The target was an HPt domain-containing protein from Legionella.

Target sequence: MTNSSTPNPSKNAQIFVPEEDLPANEEDLFKLSSFLILDTSEAIKFTLTEDMLAETLTLMLDSLSDEVTKMKQFHAQGDWEKTQAMAHKIKGGCVYVGTIRMKMACQYFERYWKAGHTDLLEKLYQQVLDTIEESIILIEKWRNNKQNS

Starting minibinder sequence: MKSWKEVTKQFEELFEKLKKAGYKEEAEKASKAYEEAVENREFGDVLNLIVVLRDLKKELEKKGLDELAKEIIEFLKNFLKVMRKSR

In silico complex, binder last:
């Protein structure tokens, strides 16, 4: 039976030769729960007011709908280069509006591909999609609470 | 709410005030960012305009030009509302 009682050290330590944007351990690529989904206090420093953050996030959600559609199309075509390029574009929007977890999901996927790695691309891609959906849900809740307050 | 024509006029007035205050290079950067955001209607271009004007607002506040910094905030509020309406 399985007699491996100790977790293996990461066998992919070579693929995690420190890149500025990748964790040292491969398993940490999937530990996103420590990142805030939406950090409004930092985002408001960028957008200057809470009302402007709400408007900016609304524009982001509209853009995300198109970007996710395109990313799924490239993925279905087997085109990892264009798939990760869409994640890079999505990451660019996240930097300023406080969507930290989505930013990190996109960054890990993009950098993993750019490092020439392939084994986890599908899993990282799915993490990007899952994190985007989670982020949309929270942003909608945040906006609804602001409007109803 | 302002129209695109009104928001563009507000930006042009801000641009001239920035130039007169000695911020010609910054005003030109903001003008390029504004034109790209209006022409392309891409989220990334909207964010770039916010970055450029936020950084300029901070610089103006450091120099004691608070009224001009307030005009940047008022412009951005109007711009974002019109941009959202136009999508």
């Amino acid at each position: 039976m399985t007699n491996s009682s100790t977790p293996n050290p990461s066998k992919n330590a070579q693929i995690f030769v420190p890149e500025e944007d990748l964790p040292a351990n491969e398993e940490d690529l999937f530990k996103l729960s420590s990142f805030l989904i939406l950090d409004t206090s930092e985002a408001i420093k960028f957008t200057l007011t809470e009302d402007m953050l709400a408007e900016t996030l609304t524009l982001m959600l509209d853009s995300l709908s198109d970007e996710v559609t395109k990313m799924k199309q490239f993925h279905a075509q087997g085109d990892w280069e264009k798939t990760q390029a869409m994640a890079h574009k999505i990451k660019g929007g996240c930097v300023y509006v406080g969507t930290i977890r989505m930013k990190m999901a996109c960054q890990y996927f993009e950098r993993y591909w750019k490092a020439g790695h392939t084994d986890l691309l599908e899993k990282l891609y799915q993490q990007v999609l899952d994190t985007i959906e989670e982020s949309i849900i929270l942003i909608e809740k945040w906006r609804n609470n602001k409007q109803n307050s | 709410m302002k129209s695109w024509k009104e928001v563009t006029k507000q930006f042009e007035e801000l641009f001239e005030k920035l130039k007169k205050a000695g911020y010609k290079e910054e005003a030109e950067k903001a003008s390029k960012a504004y034109e790209e955001a209006v022409e392309n209607r891409e989220f990334g271009d909207v964010l770039n305009l916010i970055v450029v004007l936020r950084d300029l607002k901070k610089e103006l506040e450091k120099k004691g030009l608070d009224e001009l910094a307030k005009e940047i905030i008022e412009f951005l509020k109007n711009f974002l509302k019109v941009m959202r309406k136009s999508r």

None of these binders was made or assayed, and all structures and effects on binding are computed predictions.

The first candidate combined F43->Q and R54->D, both in binder helix 3. Relative to the incumbent, the starting design, its predicted affinity was greatly lowered. F43 had rested against target T56, L59, M60, S63 and G93, while R54 had hydrogen-bonded to the backbone of target K45 and lain against F46 and L48. The candidate could not be placed reliably on the target. Both new side chains probably suited these largely nonpolar surfaces poorly, but their effects could not be separated.

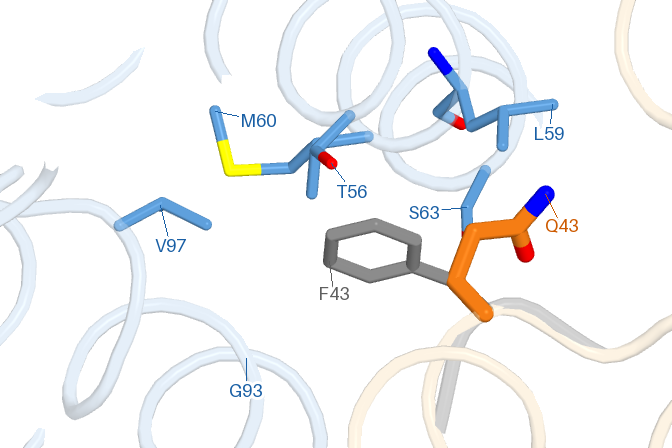
F43->Q laid onto the earlier design's pose near target T56, L59, M60 and G93, with the old side chain gray, the new one orange and target residues blue. The close-ups each come from a single predicted structure, whose polar contacts are dashed; a bond that most other predictions lack is treated as absent in the text.

When R54->P was introduced into the incumbent, predicted binding was weakened. Proline kept the contact with target L48 but lost those with K45 and F46, and binder V46 gained one with target L59. Proline lacks a backbone amide hydrogen and may have disturbed helix 3.

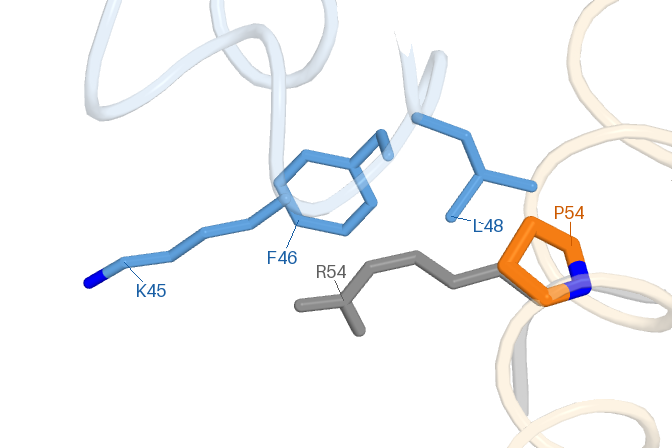
R54->P with target K45, F46 and L48.

Against the incumbent, R54->V was predicted to roughly tie on binding, and it was not retained. Valine only grazed target F46, giving up the K45 hydrogen bond and the L48 contact. Arginine's interactions therefore appeared dispensable in this background.

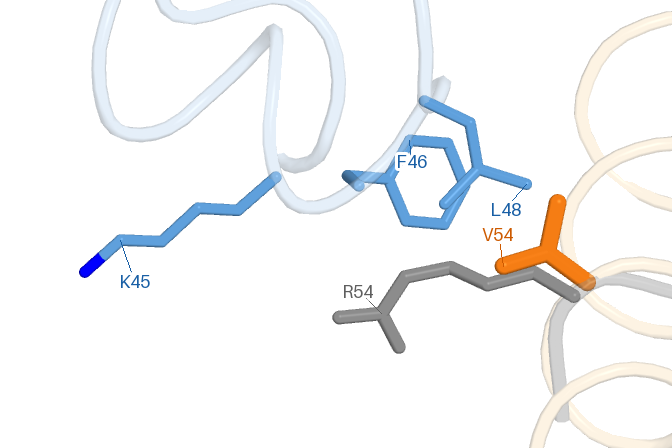
R54->V with target K45, F46 and L48.

The predicted effect of F43->Y with L80->K on binding was strongly negative. Binder L80, in helix 4, had lain against target M52 and E55, and the candidate had no dependable bound arrangement. Adding a hydroxyl at one nonpolar interface position and a charge at another may have made both costly to bury.

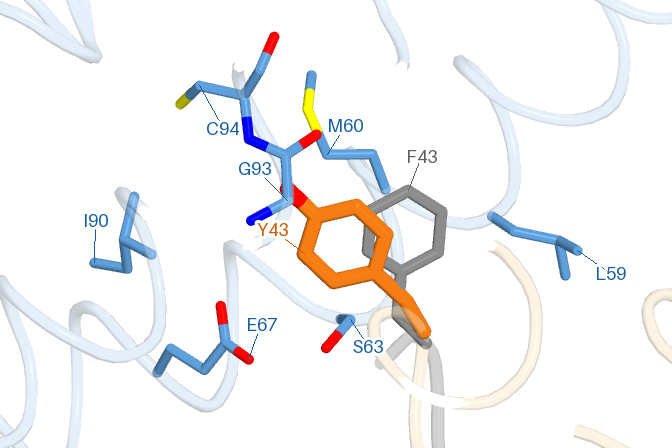
F43->Y with target L59, M60, S63 and G93.

F43->W with R84->M was evaluated next, and the result was predicted to be a far looser binder than the incumbent. Binder R84, in helix 4, had formed a salt bridge with target E55 and touched T58. Again the placement was uncertain. Tryptophan may have been too large for the phenylalanine's site, and methionine could not form the salt bridge.

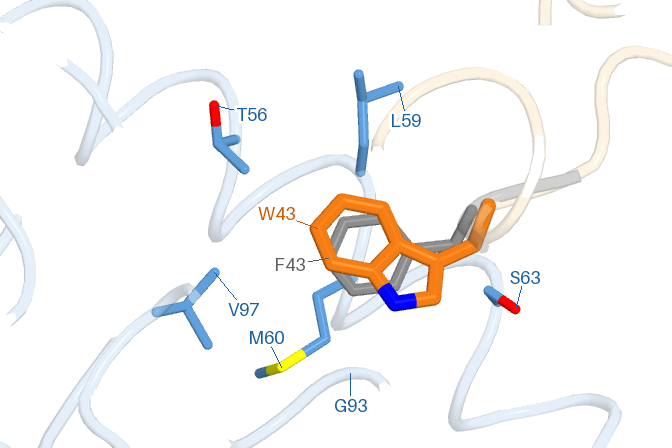
F43->W with target T56, L59, M60 and G93.

The next candidate carried L47->I in helix 3. Relative to the incumbent, its predicted affinity was neither clearly raised nor lowered, and leucine was kept. Isoleucine maintained contact with target F46 and Y96 but not G93, suggesting that a similarly sized hydrophobic side chain could serve this aromatic patch.

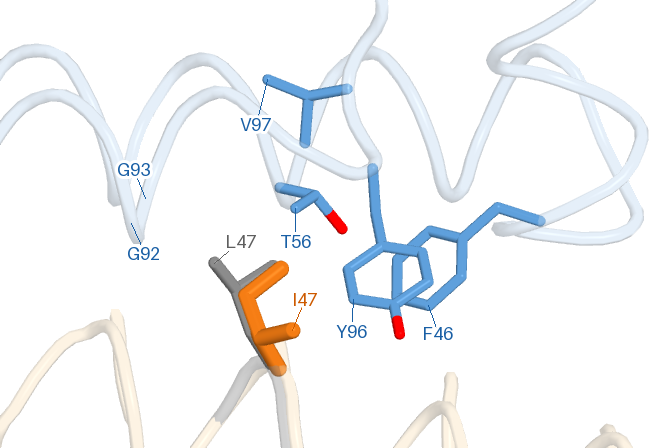
L47->I with target F46, G93 and Y96.

When I73->V was introduced into helix 4, predicted binding was improved, and this candidate became the incumbent. Isoleucine had leaned on target L48, whereas the shorter valine only brushed L48 and M52. These lighter contacts did not explain the gain, although less bulk may have let the helix settle more comfortably.

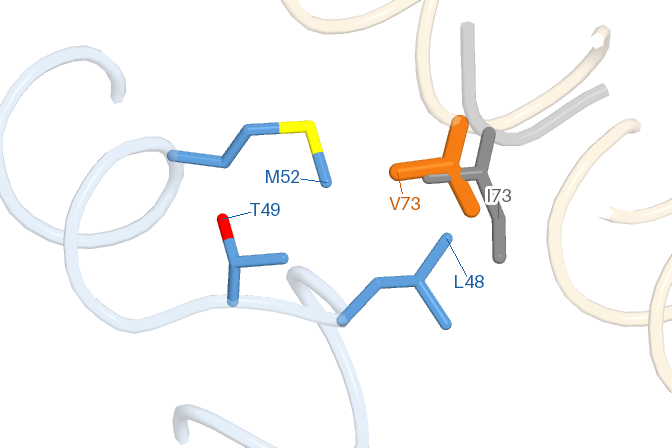
I73->V with target L48, T49 and M52.

Against the incumbent, V51->Y with K58->Y, both in helix 3, was predicted to win on binding, and both were carried forward. Binder V51 had touched target F46 and Y96, while tyrosine touched only F46. Neither side chain at binder position 58 made a persistent contact. The hydrogen bond from binder R54 to the target K45 backbone, seen in the starting design, reappeared. Aromatic packing against target F46 may have helped, but neither replacement was tested alone.

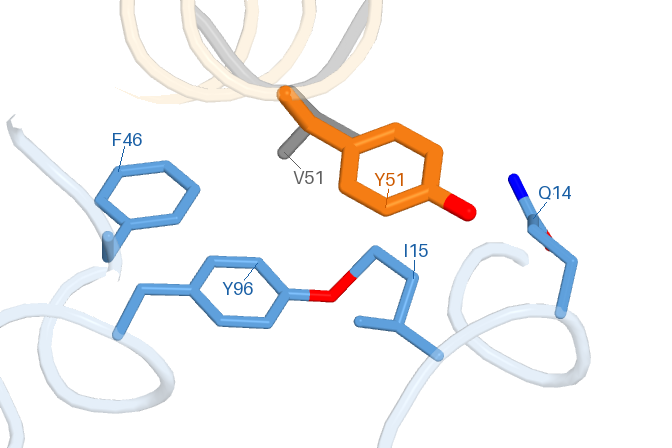
V51->Y with target Q14, I15, F46 and Y96.

The predicted effect of F43->V on binding was strongly negative. Phenylalanine had spanned target T56, L59, M60, S63 and G93, of which valine reached only L59. This single replacement suggested that hydrophobicity alone was insufficient and that the site needed the ring's size and shape, consistent with the earlier paired replacements.

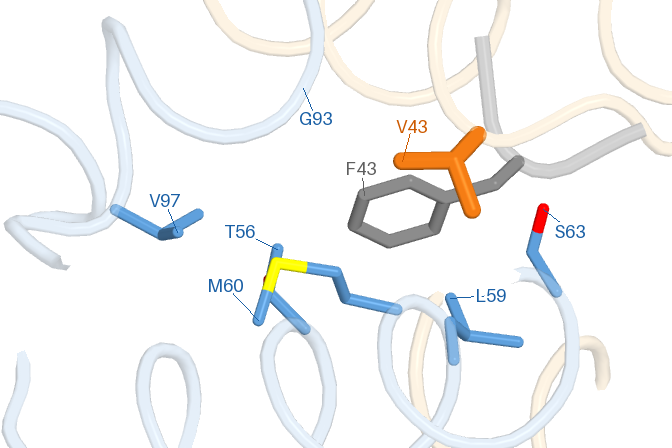
F43->V with target T56, L59, M60 and G93.

Evaluation of E42->L with Y51->F gave a binder predicted to be looser than the incumbent. Binder E42, in a loop, had formed a salt bridge with target K89, and leucine found no lasting partner. Binder F51 kept target F46 and added Y96, but contacts were lost between binder F43 and target G93 and between binder R84 and target L59. The missing charge pair was a plausible cause, though loss of the tyrosine hydroxyl could also have contributed.

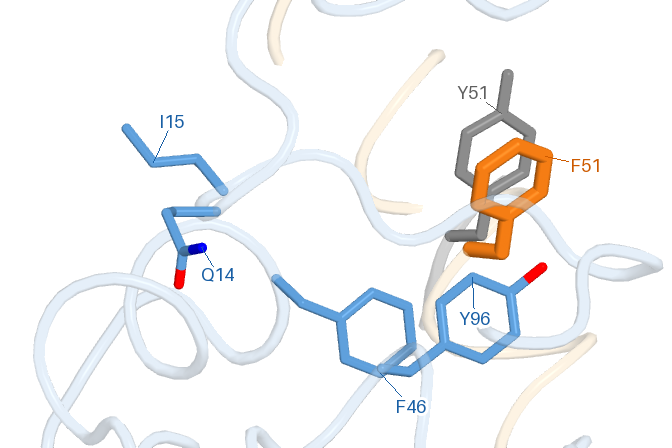
Y51->F with target Q14, I15, F46 and Y96.

Another candidate paired E42->L with R84->M. Relative to the incumbent, its predicted affinity was greatly lowered. Leucine again lost the link to target K89. Methionine preserved arginine's packing against target E55, T58 and L59, but not its salt bridge to E55. Binder Y58 gained a hydrogen bond to the target K45 backbone, which apparently could not offset the removal of both charge pairs.

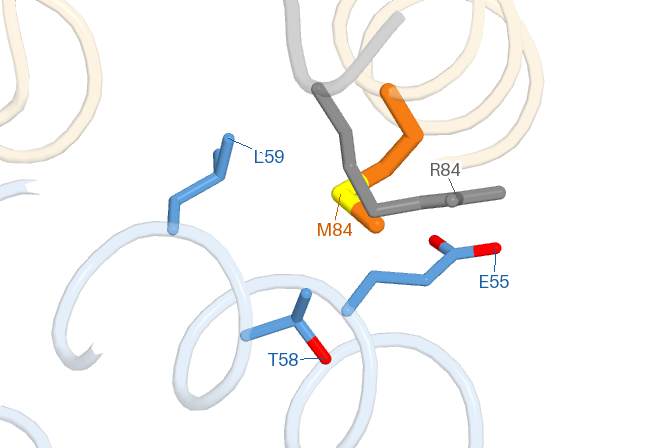
R84->M with target E55, T58 and L59.

When L80->N was introduced into the incumbent, predicted binding was severely weakened. Asparagine stayed against target E55, reached L59 and hydrogen-bonded to T56, but lost leucine's contact with M52. Binder L47 also lost target G93, and binder R84 lost its packing against target E55. The new hydrogen bond probably did not repay burying a polar amide in place of leucine.

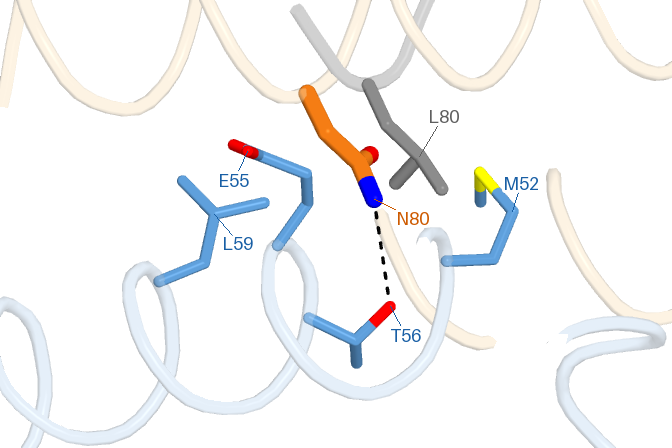
L80->N with target M52, E55, T56 and L59.

Against the incumbent, Y51->H with L76->F was predicted to lose heavily on binding. Histidine touched target Y96 instead of F46. In helix 4, binder L76 had only skimmed target L48 and M52, whereas phenylalanine pressed against M52, and binder R84 lost its packing against target E55. Either the loss of cover on target F46 or crowding beside M52 could have been responsible.

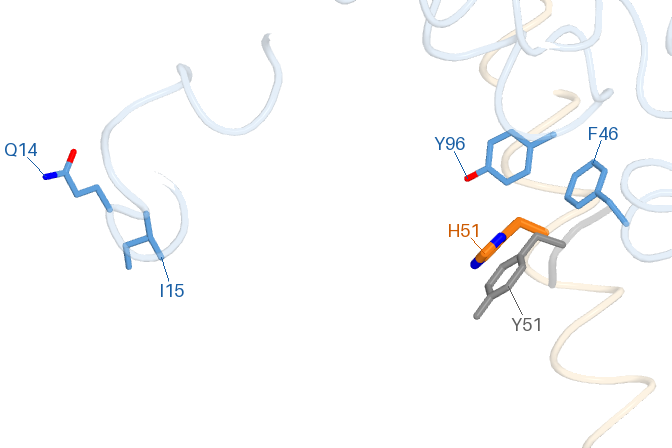
Y51->H with target Q14, I15, F46 and Y96.

The predicted effect of R54->M on binding was strongly negative. Methionine retained target L48 but lost F46 and the K45 backbone hydrogen bond. Because valine had shed that bond without penalty, its loss alone was an incomplete explanation. Arginine may have mattered more in this incumbent, or the slight contact with target F46, which valine kept and both proline and methionine lost, may have counted.

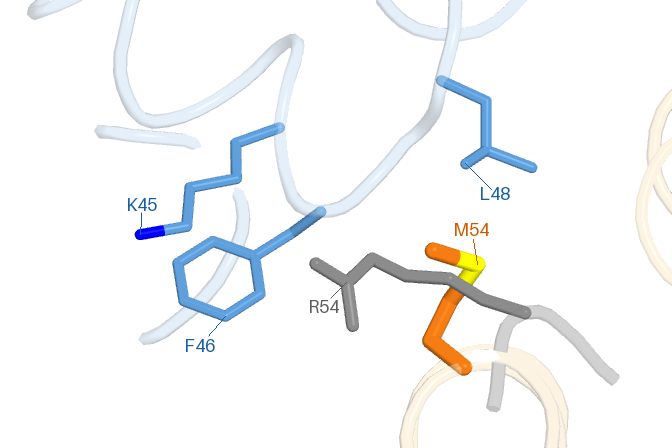
R54->M with target K45, F46 and L48.

V73->W with K81->H, both in helix 4, was then evaluated and gave a binder predicted to be far looser than the incumbent. Tryptophan lay against target T47, L48 and M52, where valine had made only glancing contact. Binder position 81 just brushed target E55 before and after. Excess bulk at binder position 73 would fit the earlier gain from valine, although removing a lysine near the acidic target E55 may also have hurt.

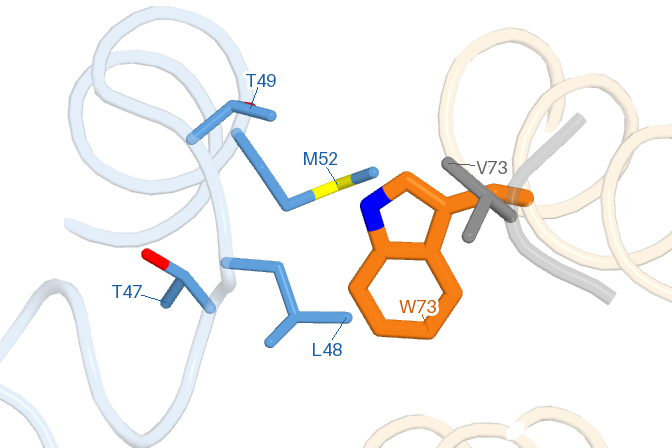
V73->W with target T47, L48 and M52.

A further candidate combined L47->A with K77->L. Relative to the incumbent, its predicted affinity was lowered. Alanine touched target Y96 in place of leucine's F46 and G93, and binder F43 lost target S63. In helix 4, L77 kept lysine's contact with target M52 and added D51. Alanine may have left the aromatic patch underfilled, though its effect was not isolated.

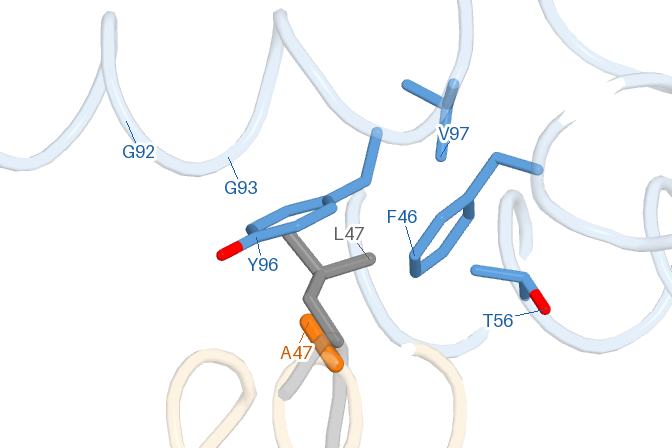
L47->A with target F46, G93 and Y96.

When E42->Y and I50->N were introduced into the incumbent, predicted binding was greatly weakened. Tyrosine lay against target K89 but could not form glutamate's salt bridge. Binder I50, in helix 3, had sat against target F46, while asparagine only grazed F46 and M52. The candidate thus gave up both a charge pair and nonpolar packing, and either could have mattered.

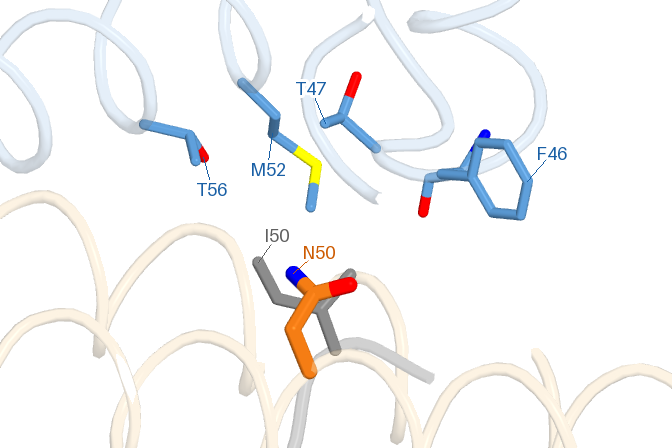
I50->N with target F46, T47, M52 and T56.

Against the incumbent, K77->L with R87->Q was predicted to win on binding, and both were retained. Binder L77 again touched target D51 and M52, where lysine had touched only M52. At the binder's terminal loop, glutamine kept arginine's contact with target L59. Leucine may have been the better partner for methionine, which would point to L47->A as the earlier liability, but neither replacement was examined alone.

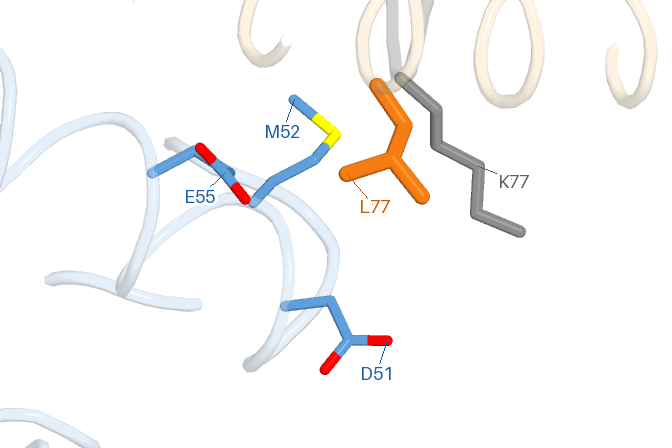
K77->L with target D51, M52 and E55.

This candidate was the best overall. It carried V51->Y, K58->Y, I73->V, K77->L and R87->Q, had a confidently modelled interface in which binder Y58 also reached target L48, and was predicted to bind far better than the starting design.

Final sequence: MKSWKEVTKQFEELFEKLKKAGYKEEAEKASKAYEEAVENREFGDVLNLIYVLRDLKYELEKKGLDELAKEIVEFLLNFLKVMRKSQ

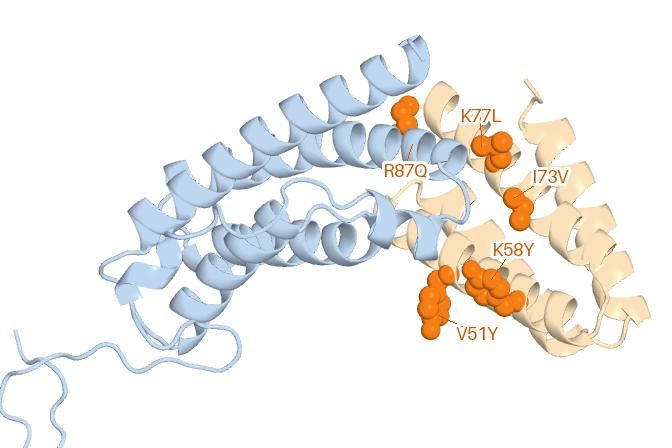
The final complex, with the target pale blue, the binder pale orange and side chains that differ from the start shown as orange spheres.

For this target, the predictions favored a hydrophobic interface on binder helices 3 and 4, supported by salt bridges. The clearest preferences were phenylalanine at binder position 43, against target T56, L59, M60, S63 and G93, and leucine at binder position 80, against target M52 and E55. Around target F46 and Y96, they favored leucine or isoleucine at binder position 47 and, on evidence from paired replacements, isoleucine at 50 and tyrosine at 51. Arginine was the safest choice at binder position 54, beside the target K45 backbone, although valine was tolerated in the starting design. Near target L48 and M52, they favored valine at binder position 73 and, less certainly, leucines at 76 and 77.

The predictions also favored keeping binder E42 opposite target K89 and binder R84 opposite target E55, though neither was changed alone. They argued against shrinking the binder's hydrophobic anchors or making them polar, against proline or methionine at position 54, and more tentatively against large aromatics at 73 and 76. Added contacts or hydrogen bonds did not by themselves ensure better predicted binding.